Interviewer: The target is the DUF1850 domain-containing protein from Aliicoccus persicus, possibly one domain of it: MLLFVFVYPFKQVVFEAEGYDNLYLFPGSFELHWVHSIEKEEWFEVYEVVDDSLLLSTSHFKTFGAGVPATSDKETYIEDGYVVYVIENQYEDMHLNVSKNVDTKVIQGDDEYLLYDWFDSYVSVKISIKRVPRIFRF

The starting design is an 80-residue minibinder: SKEEKLKIALKAAEKAAREIAKKYGFDIKKAKLELLGEPAPRYGDEWQFFFKLEVEGNVYEVMVFVEGEDVVSVNAHHIN

The predicted pose of the binder on its target:
């Protein structure tokens, strides 16, 4: 009974793929980052957790060019050398492919997760909100 | 659908291959593109693709994002 908080299901951000161990984040804001290997240019997306959904808040691009989203009707501004797009779209889940060559990673607060430490390159990784006991985080 | 998105992504990757060939003087007829792994349906109507481009001993990874019928992003990285 004293350890109820460890077995009680609570919201977590879950990264999962068939045949791989899950990555769990606390249910709060996080960022997805990609880095061009040679140019060291970084682009990233900021996500929030809203109820049982992922809210894509903003998308950040270091340069103008082939990386500019087709959603140009969105509010845009420049901050710290990034072109920032205000997206504000909400999704129940999403997927992404991991690649070591673009250093796909997740940042939450002071924590940084190199996704190729959990998943092989080109595996489709599902990201969603699930209620999971804290004991499964280990 | 995934098949429709793949056609759009492949055209974008072929364009990237032509640009790389022009930039470095490669013969585009010797270029080979191959889809890597399983495409990811990012969120909503956006899909993520990786292709391998081989041309005259050089290998590139081409990452393509497609939303709707539009190519949102194309990034090519030399990997050998």

How does it sit?

Designer: Its strands lie against the target, with binder R42 pairing backbone to backbone with target H95. Beside it, binder Y43 rests on target L56, Y91 and M94, while binder F50 and E61 meet the loops around target S99 and Y122. All structures and outcomes here are computed, with no measured affinities behind them.

Interviewer: Binder R42 also touches target W34 and forms a salt bridge with E45, and binder F50 lies on target N97, S99 and Y122. Is the R42Q, F50P variant worth pursuing?

Designer: No, it is predicted to bind far worse, with no reliable placement. Glutamine cannot form the salt bridge, and proline may disrupt the strand, so either could be responsible.

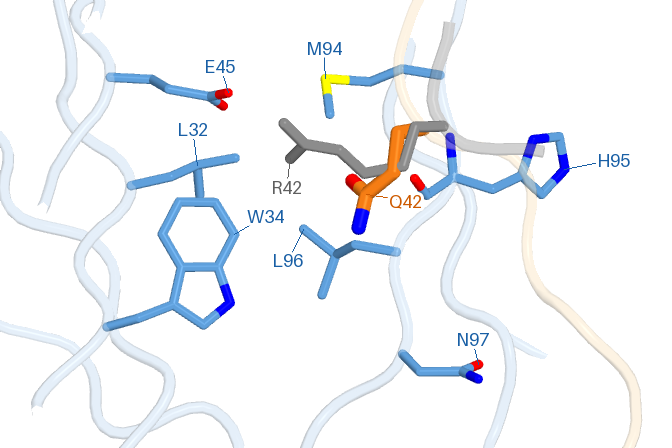
R42Q overlaid on the baseline's pose near target W34, E45 and H95, with the old side chain gray, the new one orange and target residues blue. Dashes in these pictures mark polar contacts in a single prediction; only those that persist from model to model count as bonds in the text.

Interviewer: Binder L36 contacts target Y122, and binder V72 contacts target P69. What happens with L36K and V72L?

Designer: Predicted binding deteriorates, and the pose becomes uncertain. One replacement puts charge at a hydrophobic contact and the other adds bulk, but their effects can't be separated.

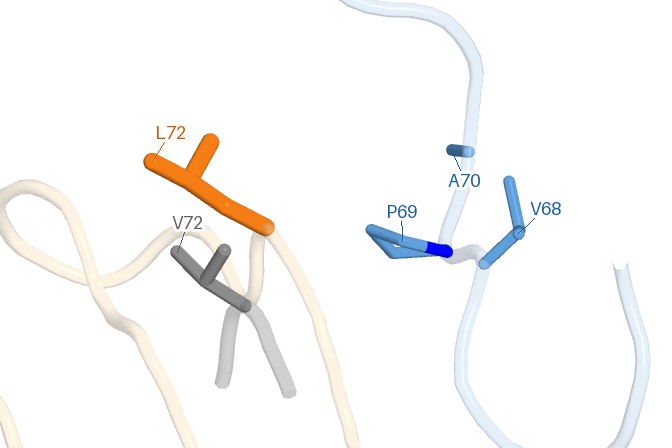
V72L beside target V68, P69 and A70.

Interviewer: Binder D70 has no consistent target contact. Does D70E outperform the baseline?

Designer: No, predicted performance is on par. The longer acid finds no lasting partner either, and binder V72 loses its contact with target P69. The starting design remains the baseline.

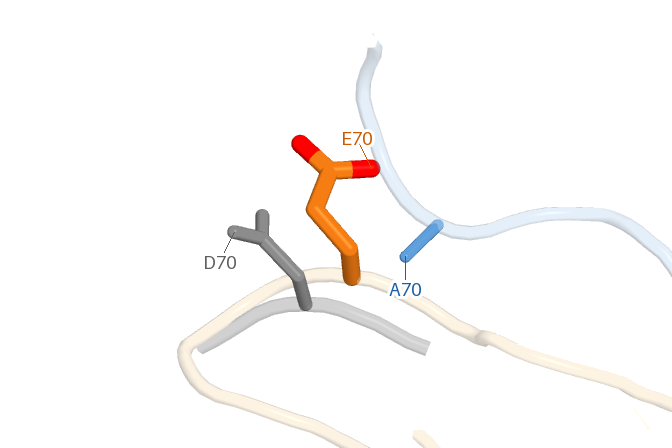
D70E near target A70.

Interviewer: Binder R42 holds that salt bridge, while binder S73 only grazes target A66 and G67. Is R42E with S73D worth pursuing?

Designer: No, it binds worse in the prediction and has no settled pose. An acid facing target E45 plausibly turns attraction into repulsion, though S73D may contribute.

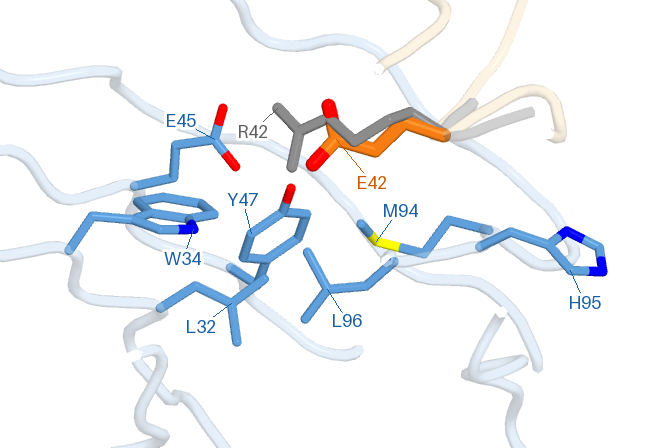
R42E near target W34, E45, Y47 and H95.

Interviewer: Binder Y43 hydrogen-bonds to target E45 from its hydrophobic patch. Binder E61 hydrogen-bonds to target S99, N101 and Y122. What happens with Y43M and E61Q?

Designer: Binding probably deteriorates, and the modelled placement is unreliable. Methionine gives up the ring and hydroxyl, while glutamine removes a charge that may strengthen those hydrogen bonds.

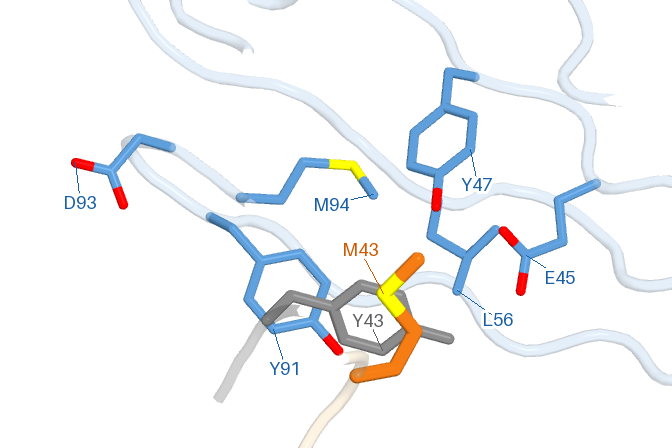
Y43M overlaid on the baseline's pose among target E45, L56, Y91 and M94.

Interviewer: Binder H77 rests against target V102. Does H77E outperform the baseline?

Designer: It does in the prediction, and becomes the new baseline. Glutamate contacts target S37, whose hydroxyl may suit a carboxylate. Elsewhere, binder F65 gains contact with target W34, and binder V72 loses its packing on target P69.

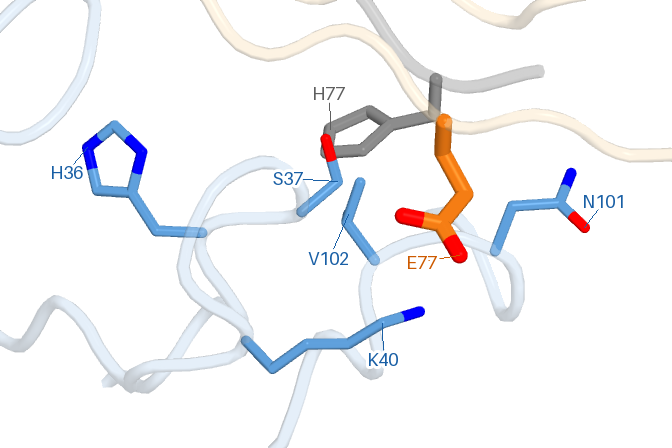
H77E near target H36, S37, N101 and V102.

Interviewer: Binder A40 now touches target H95, L96 and N97, and binder F50 touches target N97, S99, V102 and Y122. Is A40T with F50W worth pursuing?

Designer: Not for binding, which is predicted to be about unchanged. Both new residues hydrogen-bond to target N97, and tryptophan reaches V98. However, binder E38 loses its backbone bond to target N97, binder P41 leaves target H95, and binder R42 leaves target W34. Gains and losses may cancel.

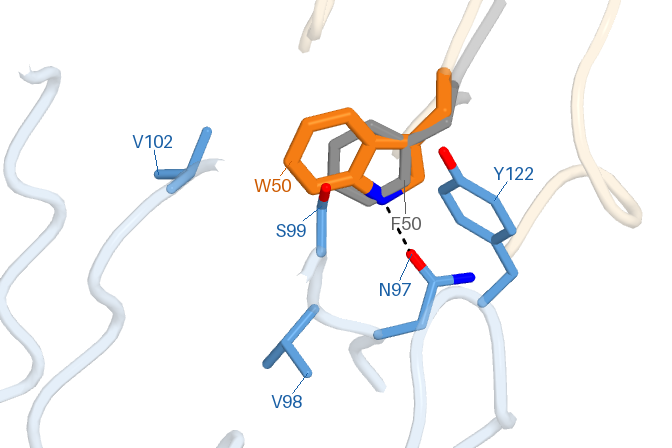
F50W among target N97, V98, S99, V102 and Y122.

Interviewer: Binder E61 still bonds to target S99, N101 and Y122. What happens with E61L?

Designer: Predicted binding deteriorates sharply, with no dependable pose. Leucine cannot accept hydrogen bonds, so it probably leaves those polar groups without their partner.

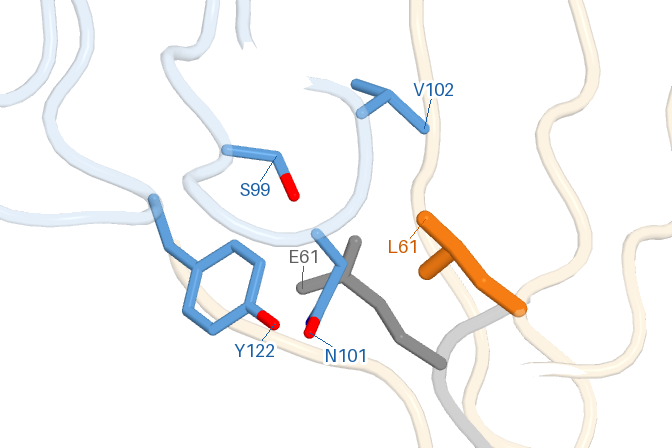
E61L facing target S99, N101 and Y122.

Interviewer: Binder P39 brushes target N97, and binder V72 lightly touches target F61 and G67 through P69. Does P39F with V72L outperform the baseline?

Designer: No, it is predicted to underperform badly, and its placement is unclear. Such faint contacts don't explain that. Proline may shape the binder's loop, or leucine may fit poorly, since both V72L variants fall behind.

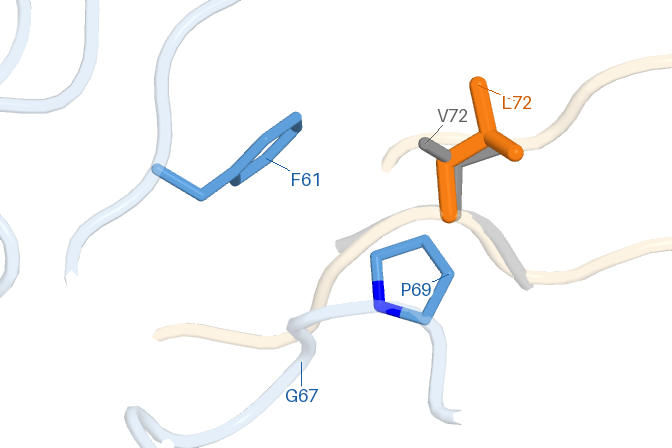
V72L overlaid on the baseline's pose near target F61, G67 and P69.

Interviewer: Alongside E61 and its hydrogen bonds, binder M63 lies against target W34, W43 and V102. Is E61N with M63E worth pursuing?

Designer: No, predicted binding is far worse, without a trustworthy pose. Asparagine may be too short for the polar cluster, and glutamate brings charge to a largely hydrophobic surface.

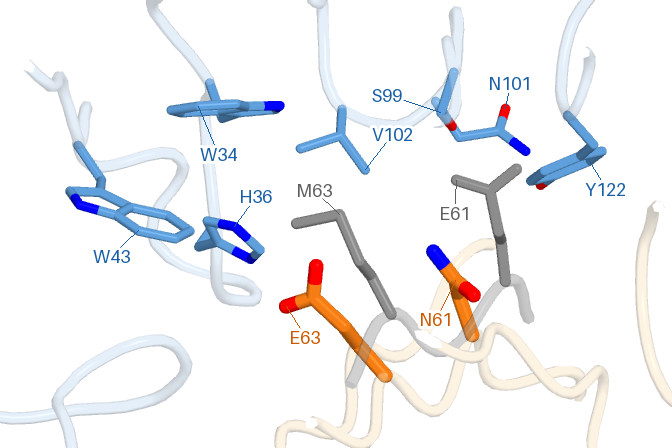
E61N and M63E near target W34, W43, S99, N101 and Y122.

Interviewer: Binder E61 also packs against target N101 and Y122. What happens with E61W?

Designer: Binding probably deteriorates greatly, and no clear pose emerges. Tryptophan offers more surface but cannot accept hydrogen bonds as glutamate does. Every replacement here so far fits a need for the carboxylate.

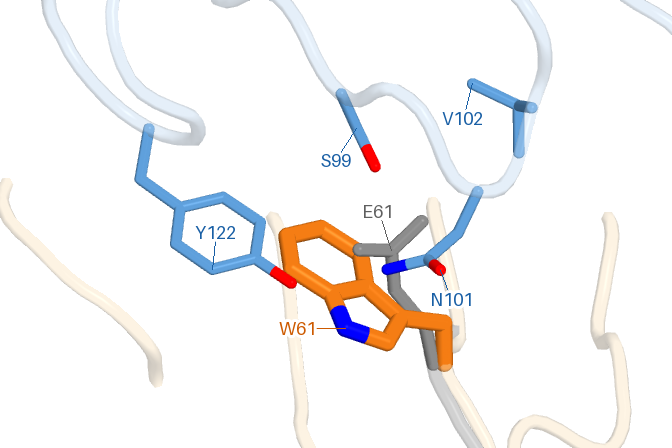
E61W overlaid on the baseline's pose by target S99, N101 and Y122.

Interviewer: Binder F50 sits between target N97 and Y122, and binder N75 touches target H36. Does F50W with N75Y outperform the baseline?

Designer: No, it falls far behind in the prediction, with an uncertain placement. F50W was tolerated alongside A40T, which casts suspicion on tyrosine, although the two larger rings may only be troublesome together.

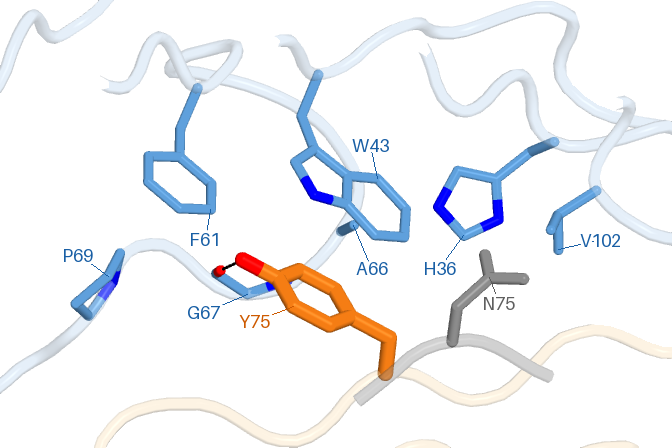
N75Y near target H36, W43 and F61.

Interviewer: Binder Y43 contacts target E45, L56, Y91 and M94, and binder F65 contacts target W34. Is Y43R with F65L worth pursuing?

Designer: Not for binding; the prediction is about level, so neither is kept. Arginine preserves the hydrophobic contacts and forms a salt bridge with target E45. Leucine makes no consistent contact, while binder A40 and I79 lose target N97 and N101, respectively. The salt bridge may offset those losses.

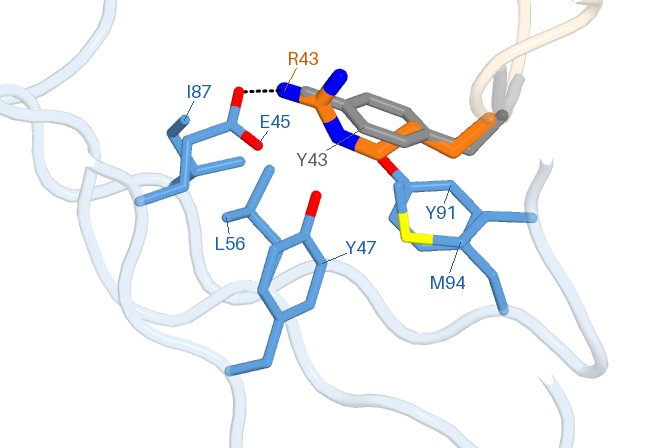
Y43R among target E45, L56, Y91 and M94.

Interviewer: Binder A40 lies along target H95 to N97, and binder P41 touches target H95. What happens with A40I and P41N?

Designer: Binding probably improves, and both join the baseline. Isoleucine contacts target H95 and N97 and reaches S124. Asparagine only skims target H95, which binder R42 now packs against. A branched hydrophobic residue may fill the space better, or removing proline may relax the strand.

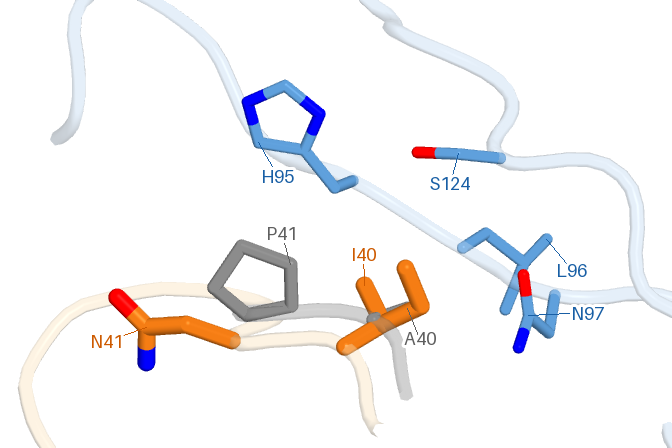
A40I and P41N beside target H95, L96, N97 and S124.

Interviewer: Binder F65 still rests on target W34. Does F65Y outperform the baseline?

Designer: No, it is predicted to underperform by a wide margin. Tyrosine contacts target W43 instead. Binder M63 loses target W34 and binder F50 loses target V98, although binder I40 gains target L96. The added hydroxyl may be hard to accommodate beside the tryptophans.

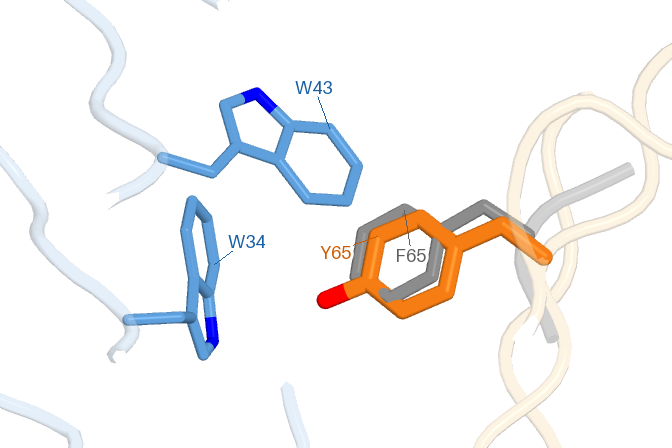
F65Y beside target W34 and W43.

Interviewer: In this baseline, binder Y43 touches target L56, Y91 and M94 without bonding to E45, and binder D70 grazes target A70. Is Y43F with D70E worth pursuing?

Designer: Yes, it is predicted to bind better, and both are carried forward. Phenylalanine keeps the same partners, and glutamate only brushes target P69 to T71. Binder I40 gains target L96, while binder R42 loses target W34. D70E alone made little difference earlier, so shedding an unused hydroxyl is the likelier cause, though Y43F isn't isolated.

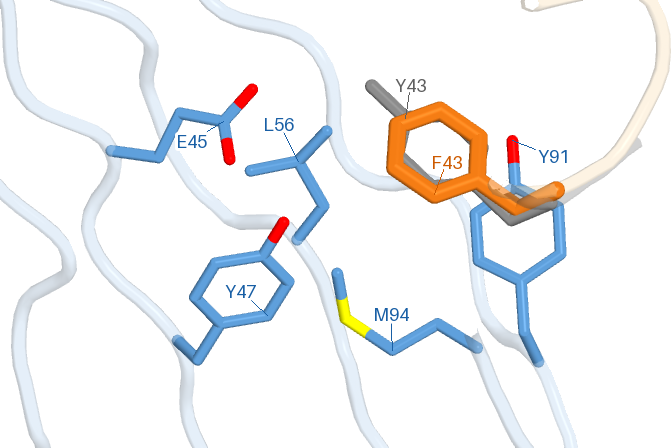
Y43F among target L56, Y91 and M94.

Interviewer: Binder F43 now occupies that patch, and binder N75 touches target H36. What happens with F43A and N75Y?

Designer: Predicted binding deteriorates. Alanine retains target Y91 and M94 but loses L56, while tyrosine still contacts target H36. An underfilled patch is plausible, but N75Y appeared in another weaker variant and may share the blame.

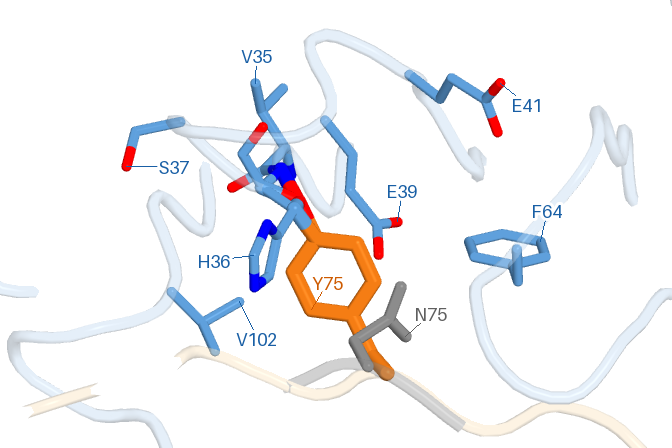
N75Y near target H36, S37 and V102.

Interviewer: Binder I40 spans target H95, L96, N97 and S124, and binder F65 now meets both target W34 and W43. Does I40V with F65N outperform the baseline?

Designer: No, the prediction is far worse. Valine keeps the same partners, but asparagine has no lasting contact. Binder Q48 loses its hydrogen bond and packing with target N97, and binder F50 loses target V98. That suggests position 65, without isolating it.

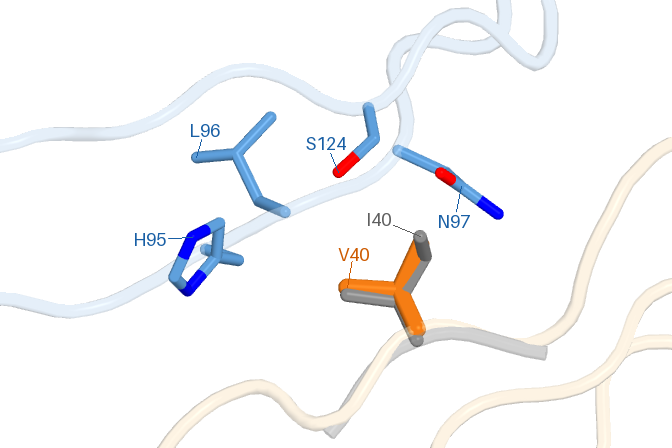
I40V beside target H95, L96, N97 and S124.

Interviewer: With binder F65 against those two tryptophans, is F65Q worth pursuing?

Designer: No, it is predicted to bind far worse. Glutamine scarcely reaches target W34, and binder Q48, F50 and S73 lose packing on target N97, V98 and W43, respectively. Polarity may matter more than lost contact alone, since leucine was tolerated alongside Y43R while every polar replacement fares badly.

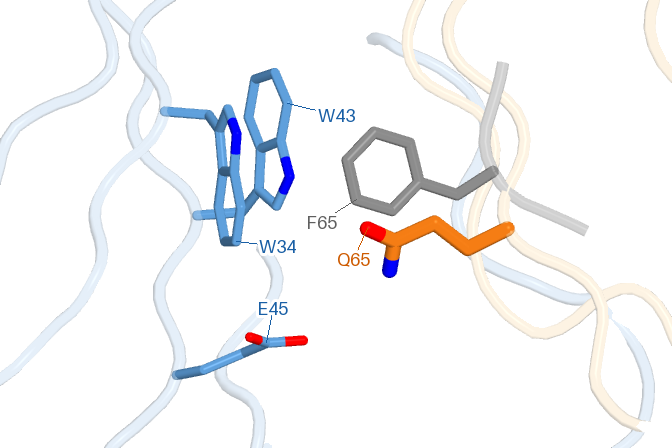
F65Q near target W34, W43 and E45.

Interviewer: Which design comes out best overall?

Designer: The one carrying A40I, P41N, Y43F, D70E and H77E: SKEEKLKIALKAAEKAAREIAKKYGFDIKKAKLELLGEPINRFGDEWQFFFKLEVEGNVYEVMVFVEGEEVVSVNAEHIN

It is predicted to bind far better than the start, with a confidently modelled interface. Binder E77 now hydrogen-bonds to target S37, and binder R42 to target Y47.

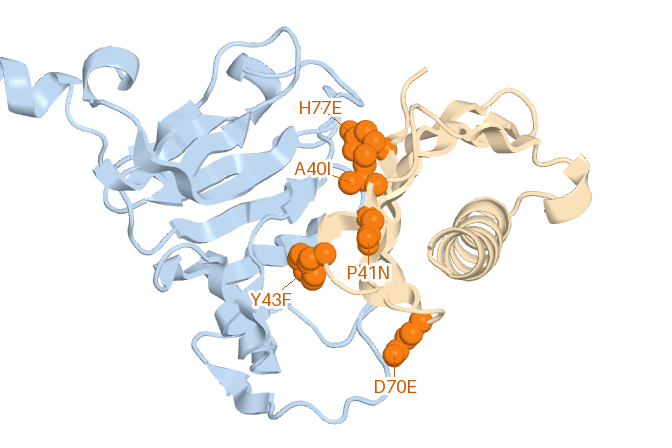
The final complex, with the target pale blue, the binder pale orange and side chains that differ from the start as orange spheres.

Interviewer: So what does this target want from a binder?

Designer: The predictions favor strand pairing at target H95, with binder R42 also meeting the charge of target E45. They favor hydrophobic side chains around it: isoleucine at binder 40, a large residue such as phenylalanine at 43 for target L56, Y91 and M94, and phenylalanine at 50 by target N97 and Y122. Binder M63 and F65 cover target W34, with F65 also reaching target W43.

The polar sites favor glutamate, at binder 61 for target S99, N101 and Y122, and at binder 77 by target S37. Binder Q48 adds a hydrogen bond to the backbone of target N97.

The clearest things to avoid are hydrophobic replacements at binder 61 and polar groups at 65. Losing R42, putting charge at 63 and enlarging 72 or 75 also look unfavorable in the predictions, though that evidence comes only from paired replacements.